Ranking minibinder variants against a Streptomyces putative zinc-finger domain-containing protein

The target sequence, which may be one domain of this protein: MQCSRVRTALSARLDGEQLPPGVTDGRLDAHLAGCADCRRWSEGAARLQRLIRAARDADGGGERP

The starting minibinder, 92 residues long: PSLEEKVRIIRSIIDLSKELVARVPSLKEIGNIIVDHEKTMLDRVIERPEKPYALEKFIKAAMLHVSMVRASGAGLEDILRRIESLAEELME

Backbone model:
């Protein structure tokens, strides 16, 4: 129900931005404990960040998975 | 561009990213991750348009997708160049 807000807030937390009003670290963590889809999204976001970082370092562009 | 124009451009790029997912099965898993990320960045841009990070992350994800598809040899240059052109408009 609030998965899109959770993902928005998780993304902001990763960037060190202030969480949206009414959203706390505890609420985010509780949602992640009960929502496999949001955990999968979070793992995918981390994987994407690693790929972007690797492409920047390599200069050669995206090596495919 | 105005916020309204940025949102319209972002939605266009998301639609093109979905088309890349449909057309390049070998990259479907990472492509779906990219599309989900792009949708979340759109929500962040709408919620806090004064912050630069979501737009920057959106552009980086879209351009990574373009780079991966180009490297895969799938062709699709019409779609890829259109994404690049739209991303350039966002960076104005």
């Amino acid at each position: 129900m609030q998965c899109s807000r959770v993902r928005t807030a998780l993304s902001a937390r990763l960037d060190g931005e202030q969480l949206p009003p009414g959203v706390t670290d505890g609420r985010l963590d509780a949602h992640l404990a009960g929502c496999a889809d949001c955990r999968r999204w979070s793992e995918g976001a981390a994987r994407l960040q690693r790929l972007i970082r690797a492409a920047r370092d390599a200069d050669g562009g995206g090596e495919r998975p | 561009p105005s916020l309204e124009e940025k949102v319209r451009i972002i939605r266009s790029i998301i639609d093109l990213s979905k088309e890349l997912v449909a057309r390049v099965p070998s990259l479907k898993e990472i492509g779906n991750i990219i599309v989900d990320h792009e949708k979340t960045m759109l929500d962040r841009v709408i919620e806090r348009p004064e912050k630069p990070y979501a737009l920057e992350k959106f552009i980086k994800a879209a351009m990574l997708h373009v780079s991966m598809v180009r490297a895969s040899g799938a062709g699709l240059e019409d779609i890829l160049r259109r994404i690049e052109s739209l991303a350039e408009e966002l960076m104005e």

The site is mostly helical, with target R7, T8, S11 and D15 in one stretch, E17 in the adjoining loop, and W41 through R56 in another stretch. The binder faces it with helices 2 and 3. All structures and effects described here come from computation, not measurement. Each candidate is built on and compared with the baseline, the best design so far, and every mutation is in the binder.

The predicted binding verdict on T40->L/D43->N/R44->K is much worse. In the baseline, binder T40 rests against target R7 and W41, and binder D43 grazes target T8. Binder R44 hydrogen-bonds to target S11 and forms salt bridges with target D15 and E17. The candidate cannot be placed reliably on the target. Lysine keeps arginine's charge but lacks its broad hydrogen-bonding head, a plausible cause, though these helix 2 mutations cannot be judged separately.

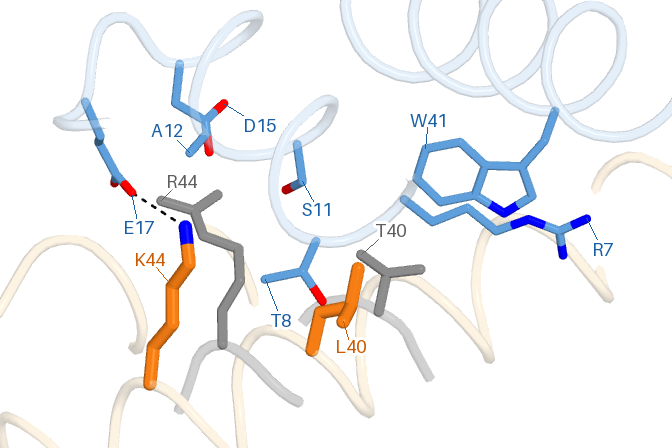
R44->K and T40->L near target R7, S11, D15, E17 and W41, with old side chains gray, new ones orange and target residues blue. Throughout, dashed lines are the polar contacts of just the one model drawn; the discussion ignores those that don't recur across predictions.

For binding to the target, L27->P/I33->W/L64->F is predicted to be neutral. Binder loop position 27 makes no lasting contact either way, and binder W33 lies against target G44 as isoleucine did. On helix 3, F64 extends its packing from target L51 to I52 and A55. Binder R44 and R48 also gain contacts, while binder K60 leaves target I52. The added packing brings no net benefit, so the baseline stays.

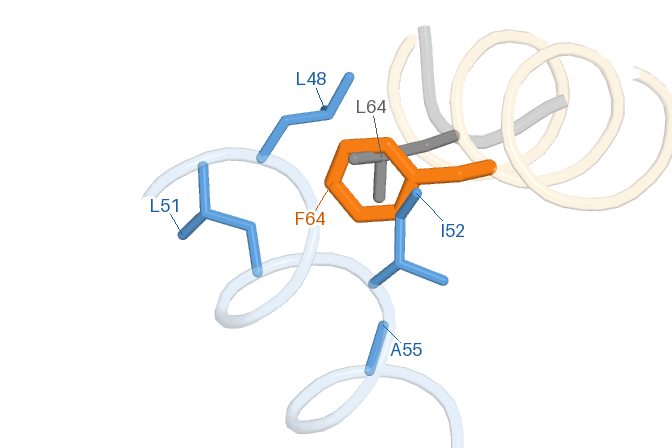
L64->F beside target L48, L51, I52 and A55.

With E29->D, computed affinity matches the baseline. E29 on binder helix 2 forms a salt bridge with target R47, which the shorter aspartate does not maintain. The bridge therefore seems to contribute little, as is common when water competes for both charges.

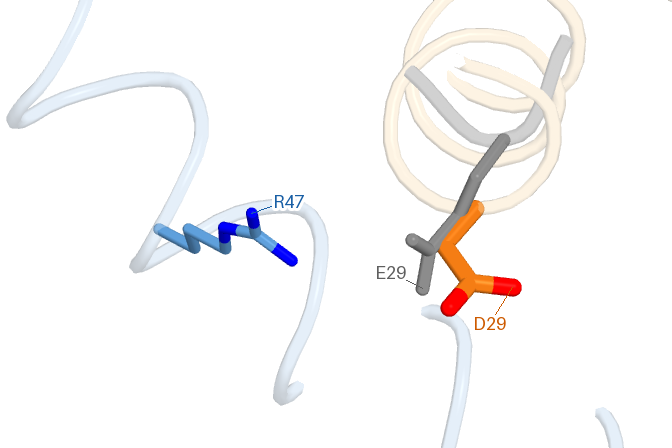
E29->D beside target R47.

A71->H brings no expected change in binding. Neither alanine nor the larger histidine holds a contact with the target from this helix 3 position, which probably explains the indifference.

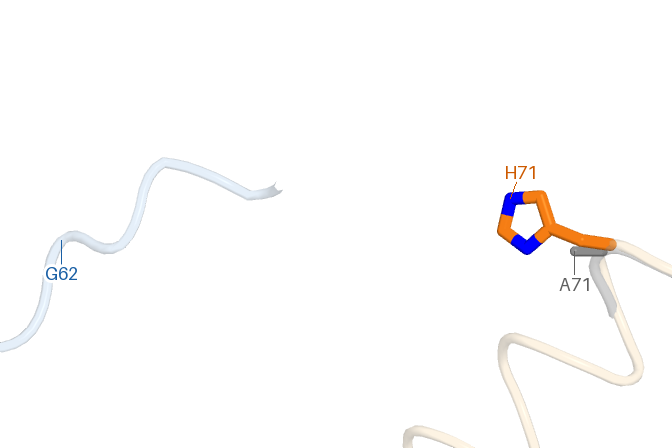
A71->H with target G62.

On R48->N, the modelled binding verdict is steady. Binder R48 sits in a loop and only brushes target Q18, P20 and P21. Asparagine gives up both that reach and the positive charge, suggesting that neither matters much here.

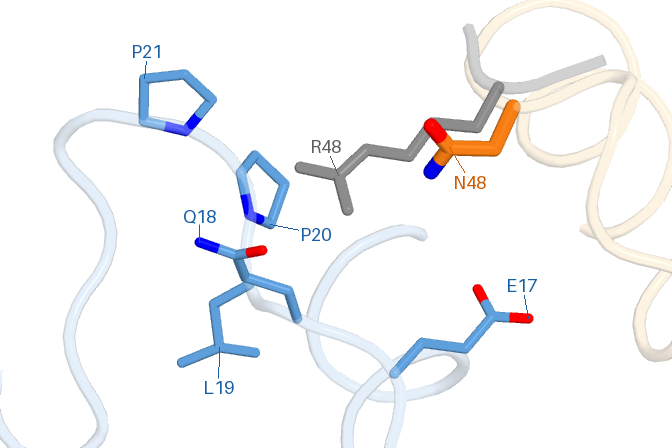
R48->N near target Q18, P20 and P21.

For predicted binding, V7->I/R11->K/A22->K is neutral. All three positions lie on binder helix 1 and have no stable contact with the target before or after mutation. The starting design remains the baseline.

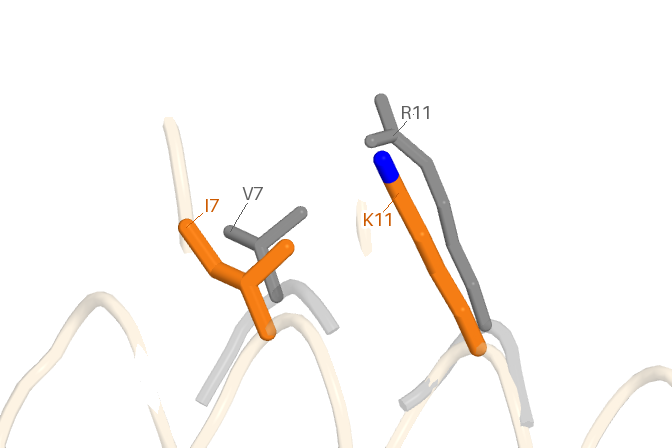
V7->I and R11->K, with no target residue near enough to draw.

Candidate I33->V has about the same predicted affinity as the baseline. Both side chains pack from helix 2 against target G44, where the lack of a side chain leaves the backbone exposed. Valine is a carbon smaller but similarly branched and nonpolar, and apparently covers this spot just as well.

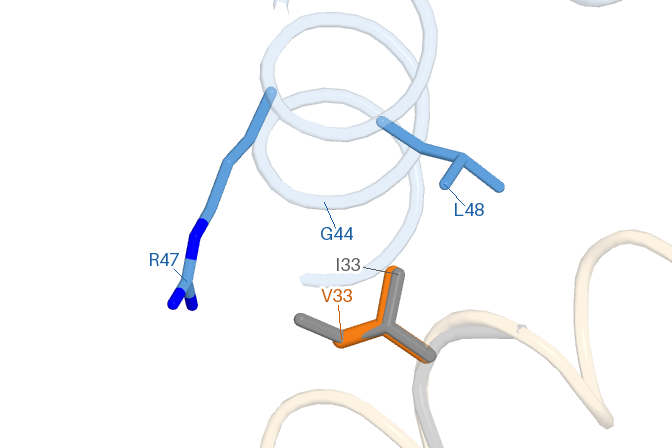
I33->V near target G44, R47 and L48.

I33->W alone gives a worse predicted binder. Tryptophan keeps the contact with target G44 and adds target W41. Elsewhere, binder R44 gains target A12, and binder R48 meets target Q18 and hydrogen-bonds to the backbone of target L19. These gains do not explain the decline, though the bulky ring may fit awkwardly. Since I33->W is part of the neutral candidate with L27->P and L64->F, one or both of those may offset its cost.

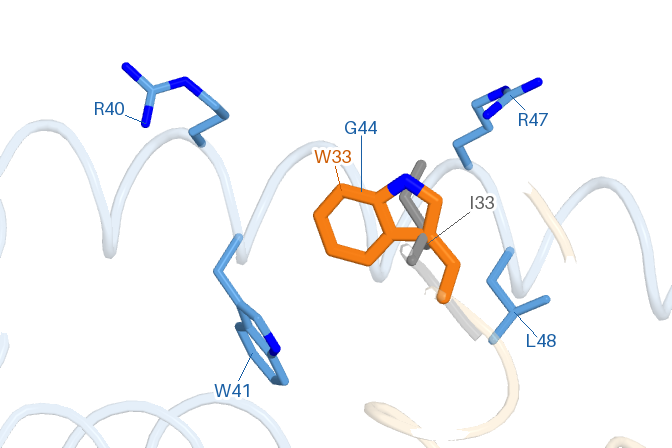
I33->W near target W41, G44 and L48.

The computed binding verdict on K60->L is improved. K60 on binder helix 3 lies against target I52 but holds its positive charge close to target R56. Leucine packs against both of those residues, while binder T40 picks up target T8 and binder R44 picks up target A12. Removing charge repulsion while keeping a nonpolar contact is the likely benefit. This candidate becomes the baseline.

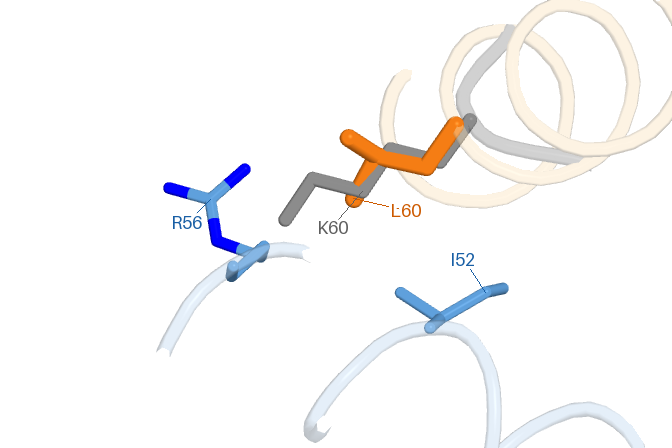
K60->L beside target I52 and R56.

For binding, I30->V/I33->N/R44->Y is predicted to be strongly detrimental. In the baseline, binder I30 covers target L51 and binder I33 covers target G44, but the candidate has no dependable placement to compare. Tyrosine cannot reproduce the salt bridges from binder R44 to target D15 and E17, and the other mutations reduce the nonpolar surface of helix 2. Any of these losses could contribute.

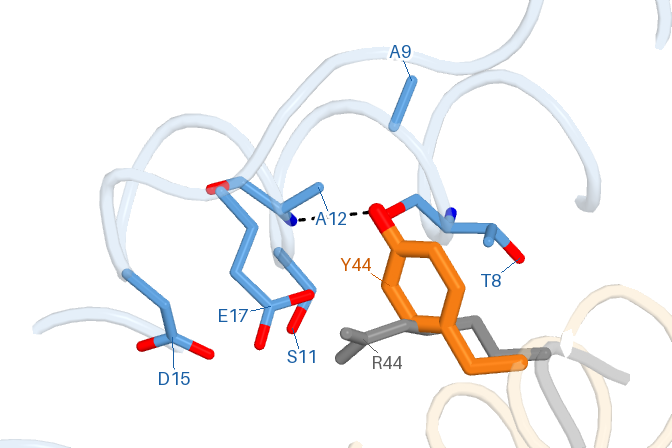
R44->Y near target S11, D15 and E17.

With R48->N/K51->G/L64->K, modelled affinity falls below the baseline. In the binder loop, K51 lies against target E17, whereas G51 and N48 only graze it. Binder K64 keeps target L51 and adds I52, but brings a charge to that nonpolar patch. Binder E47 gains target P20, and binder T40 loses target T8. Given the earlier neutral result for R48->N, the new lysine and the flexible glycine are the likelier causes.

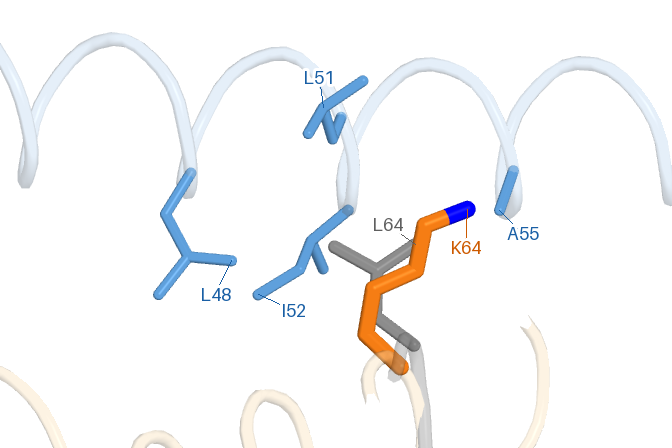
L64->K beside target L48, L51 and I52.

K57->L makes a worse binder in the prediction. K57 on binder helix 3 both packs against target D15 and forms a salt bridge with it. Leucine retains only the packing, which suggests that the charge pair matters. The same substitution thus has opposite effects at binder positions 57 and 60, in keeping with the opposite target charges they face.

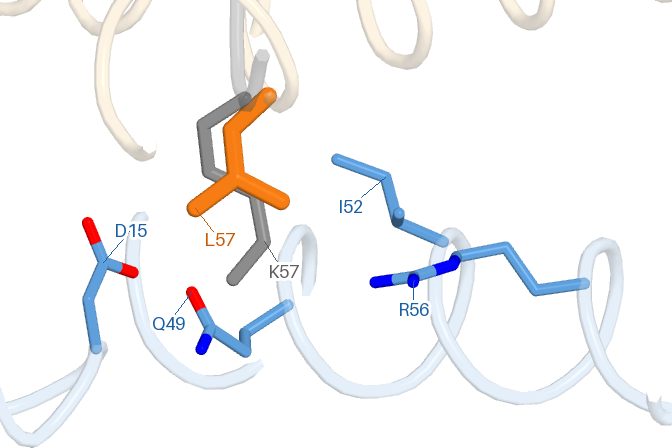
K57->L near target D15, Q49 and I52.

The predicted binding verdict on E29->L/R48->K/M68->L is far worse. Binder L29 loses the salt bridge to target R47, binder K48 just skims target Q18, and binder L68 loses methionine's faint contact with target L51. These changes do not account for so large a drop, especially as E29->D loses the same bridge without apparent cost.

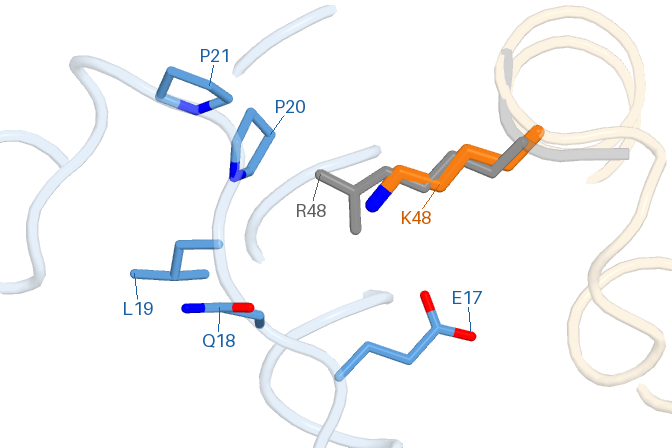
R48->K near target Q18, L19, P20 and P21.

For binding to the target, H37->N is computed to be beneficial. H37 on binder helix 2 rests against target L48, and asparagine keeps that contact while adding target A45. The smaller amide may sit more comfortably against the target helix than the histidine ring does. N37 joins L60 in the baseline.

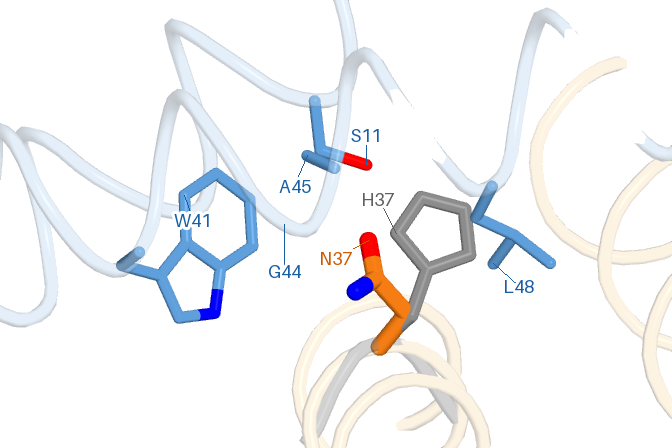
H37->N near target W41, A45 and L48.

Candidate T40->L/Y53->R/L64->V has much lower predicted affinity than the baseline. Binder L40 touches target R7, T8 and W41, just as threonine does. On helix 3, R53 replaces tyrosine's packing against target D15 and E17 with a hydrogen bond to the D15 backbone. Binder V64 touches target I52 as well as L51, binder I30 gains target R47, and binder A61 gains target L48. The contacts offer no clear cause, but crowding at binder position 40 and loss of the tyrosine ring are possibilities.

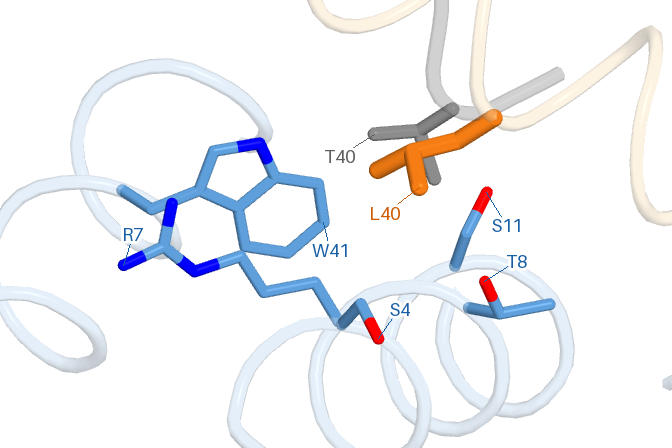
T40->L near target R7, T8 and W41.

D36->Y/E47->H/K57->A is expected to be a far worse binder. On baseline helix 2, D36 and E47 only brush target W41 and T8, respectively. Binder K57 now packs against target I52 and hydrogen-bonds to target Q49, besides pairing with target D15. The candidate's bound position is too uncertain to read. Alanine can supply neither polar interaction, a loss consistent with the K57->L result, although the other mutations may add to it.

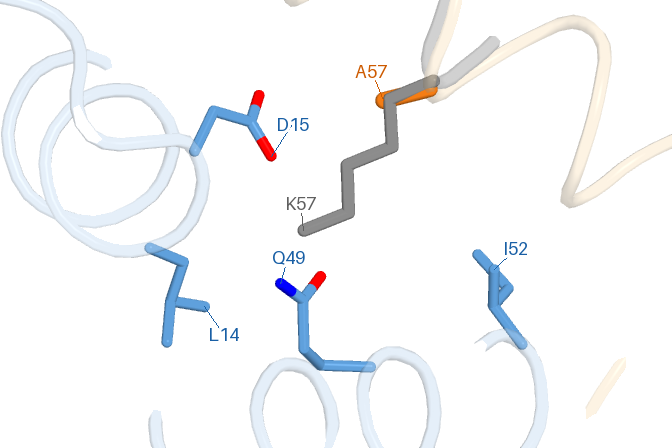
K57->A laid onto the baseline's pose, near target D15, Q49 and I52.

On M41->L/A54->P/L60->S, the modelled binding verdict is improved. Binder S60 keeps the contact with target I52 and adds a hydrogen bond to target R56. Binder L41 grazes target S11 as methionine did, and P54 on helix 3 comes lightly against target E17. Binder K51 and Y53 stop packing against target E17, and binder T40 leaves target T8. Serine's uncharged hydroxyl suits an arginine neighbour and may explain the gain, but no candidate isolates it. All three mutations enter the baseline.

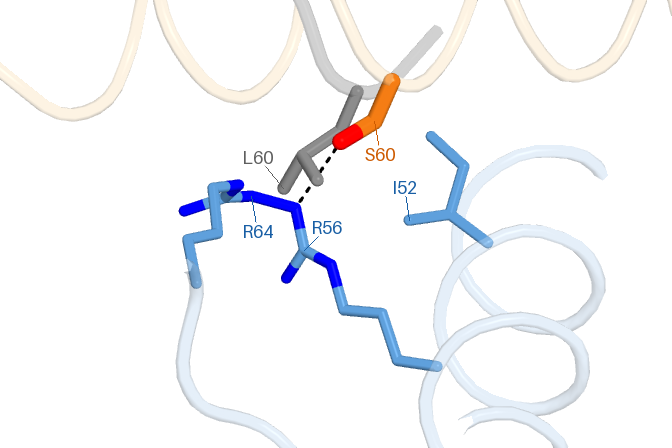
L60->S beside target I52 and R56.

For predicted binding, E29->D/N37->F/R44->M is severely detrimental. No trustworthy bound arrangement emerges, so only the old contacts offer clues. Methionine cannot replace the salt bridges from binder R44 to target D15 and E17, or its hydrogen bonds to target S11. Phenylalanine may be too large where binder N37 meets target A45 and L48. E29->D, opposite target R47, is less suspect given its earlier neutral result. The baseline stays.

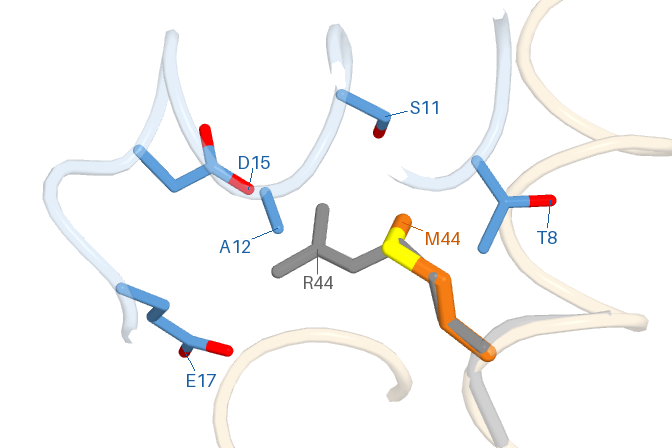
R44->M laid onto the baseline's pose, near target S11, D15 and E17.

The best design overall carries H37->N/M41->L/A54->P/K60->S relative to the start. It ranks far above the start in predicted binding, and its interface is modelled with confidence.

Its sequence is: PSLEEKVRIIRSIIDLSKELVARVPSLKEIGNIIVDNEKTLLDRVIERPEKPYPLEKFISAAMLHVSMVRASGAGLEDILRRIESLAEELME

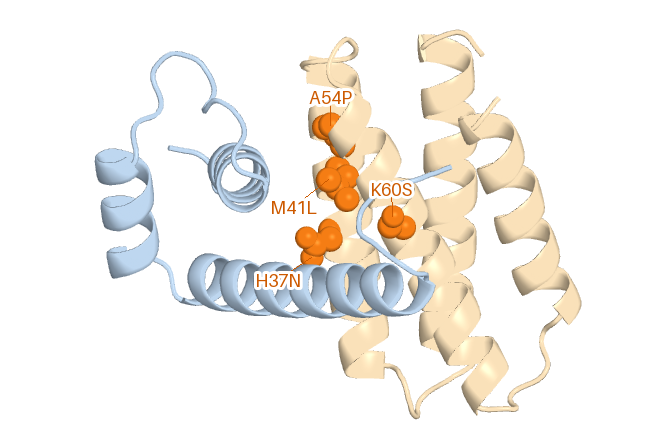
The whole final complex, with the target pale blue, the binder pale orange and side chains that differ from the start as orange spheres.

Against this target, the predictions favor positive side chains facing its acidic D15 and E17. Binder R44 pairs with both and hydrogen-bonds to target S11. Every candidate that replaces it, even with lysine, fares far worse, although each also carries other mutations. Binder K57 pairs with target D15, and a single mutation supports its value. Near target R56, the preference is instead for an uncharged residue at binder position 60, either leucine or, in the company of L41 and P54, serine.

Along target G44, A45 and L48, the predictions favor compact side chains: isoleucine or valine at binder position 33 and asparagine at 37. The best design also keeps nonpolar I30 and L64 against target L51, T40 against target R7 and W41, and Y53 against target D15, though none is tested alone. Binder positions 29, 48 and 71 and helix 1 each tolerate some change without gain. The predictions argue against removing binder R44 or K57, placing lysine beside target R56, introducing tryptophan alone at binder position 33 and, less certainly, putting a charge on the target's nonpolar L51 and I52.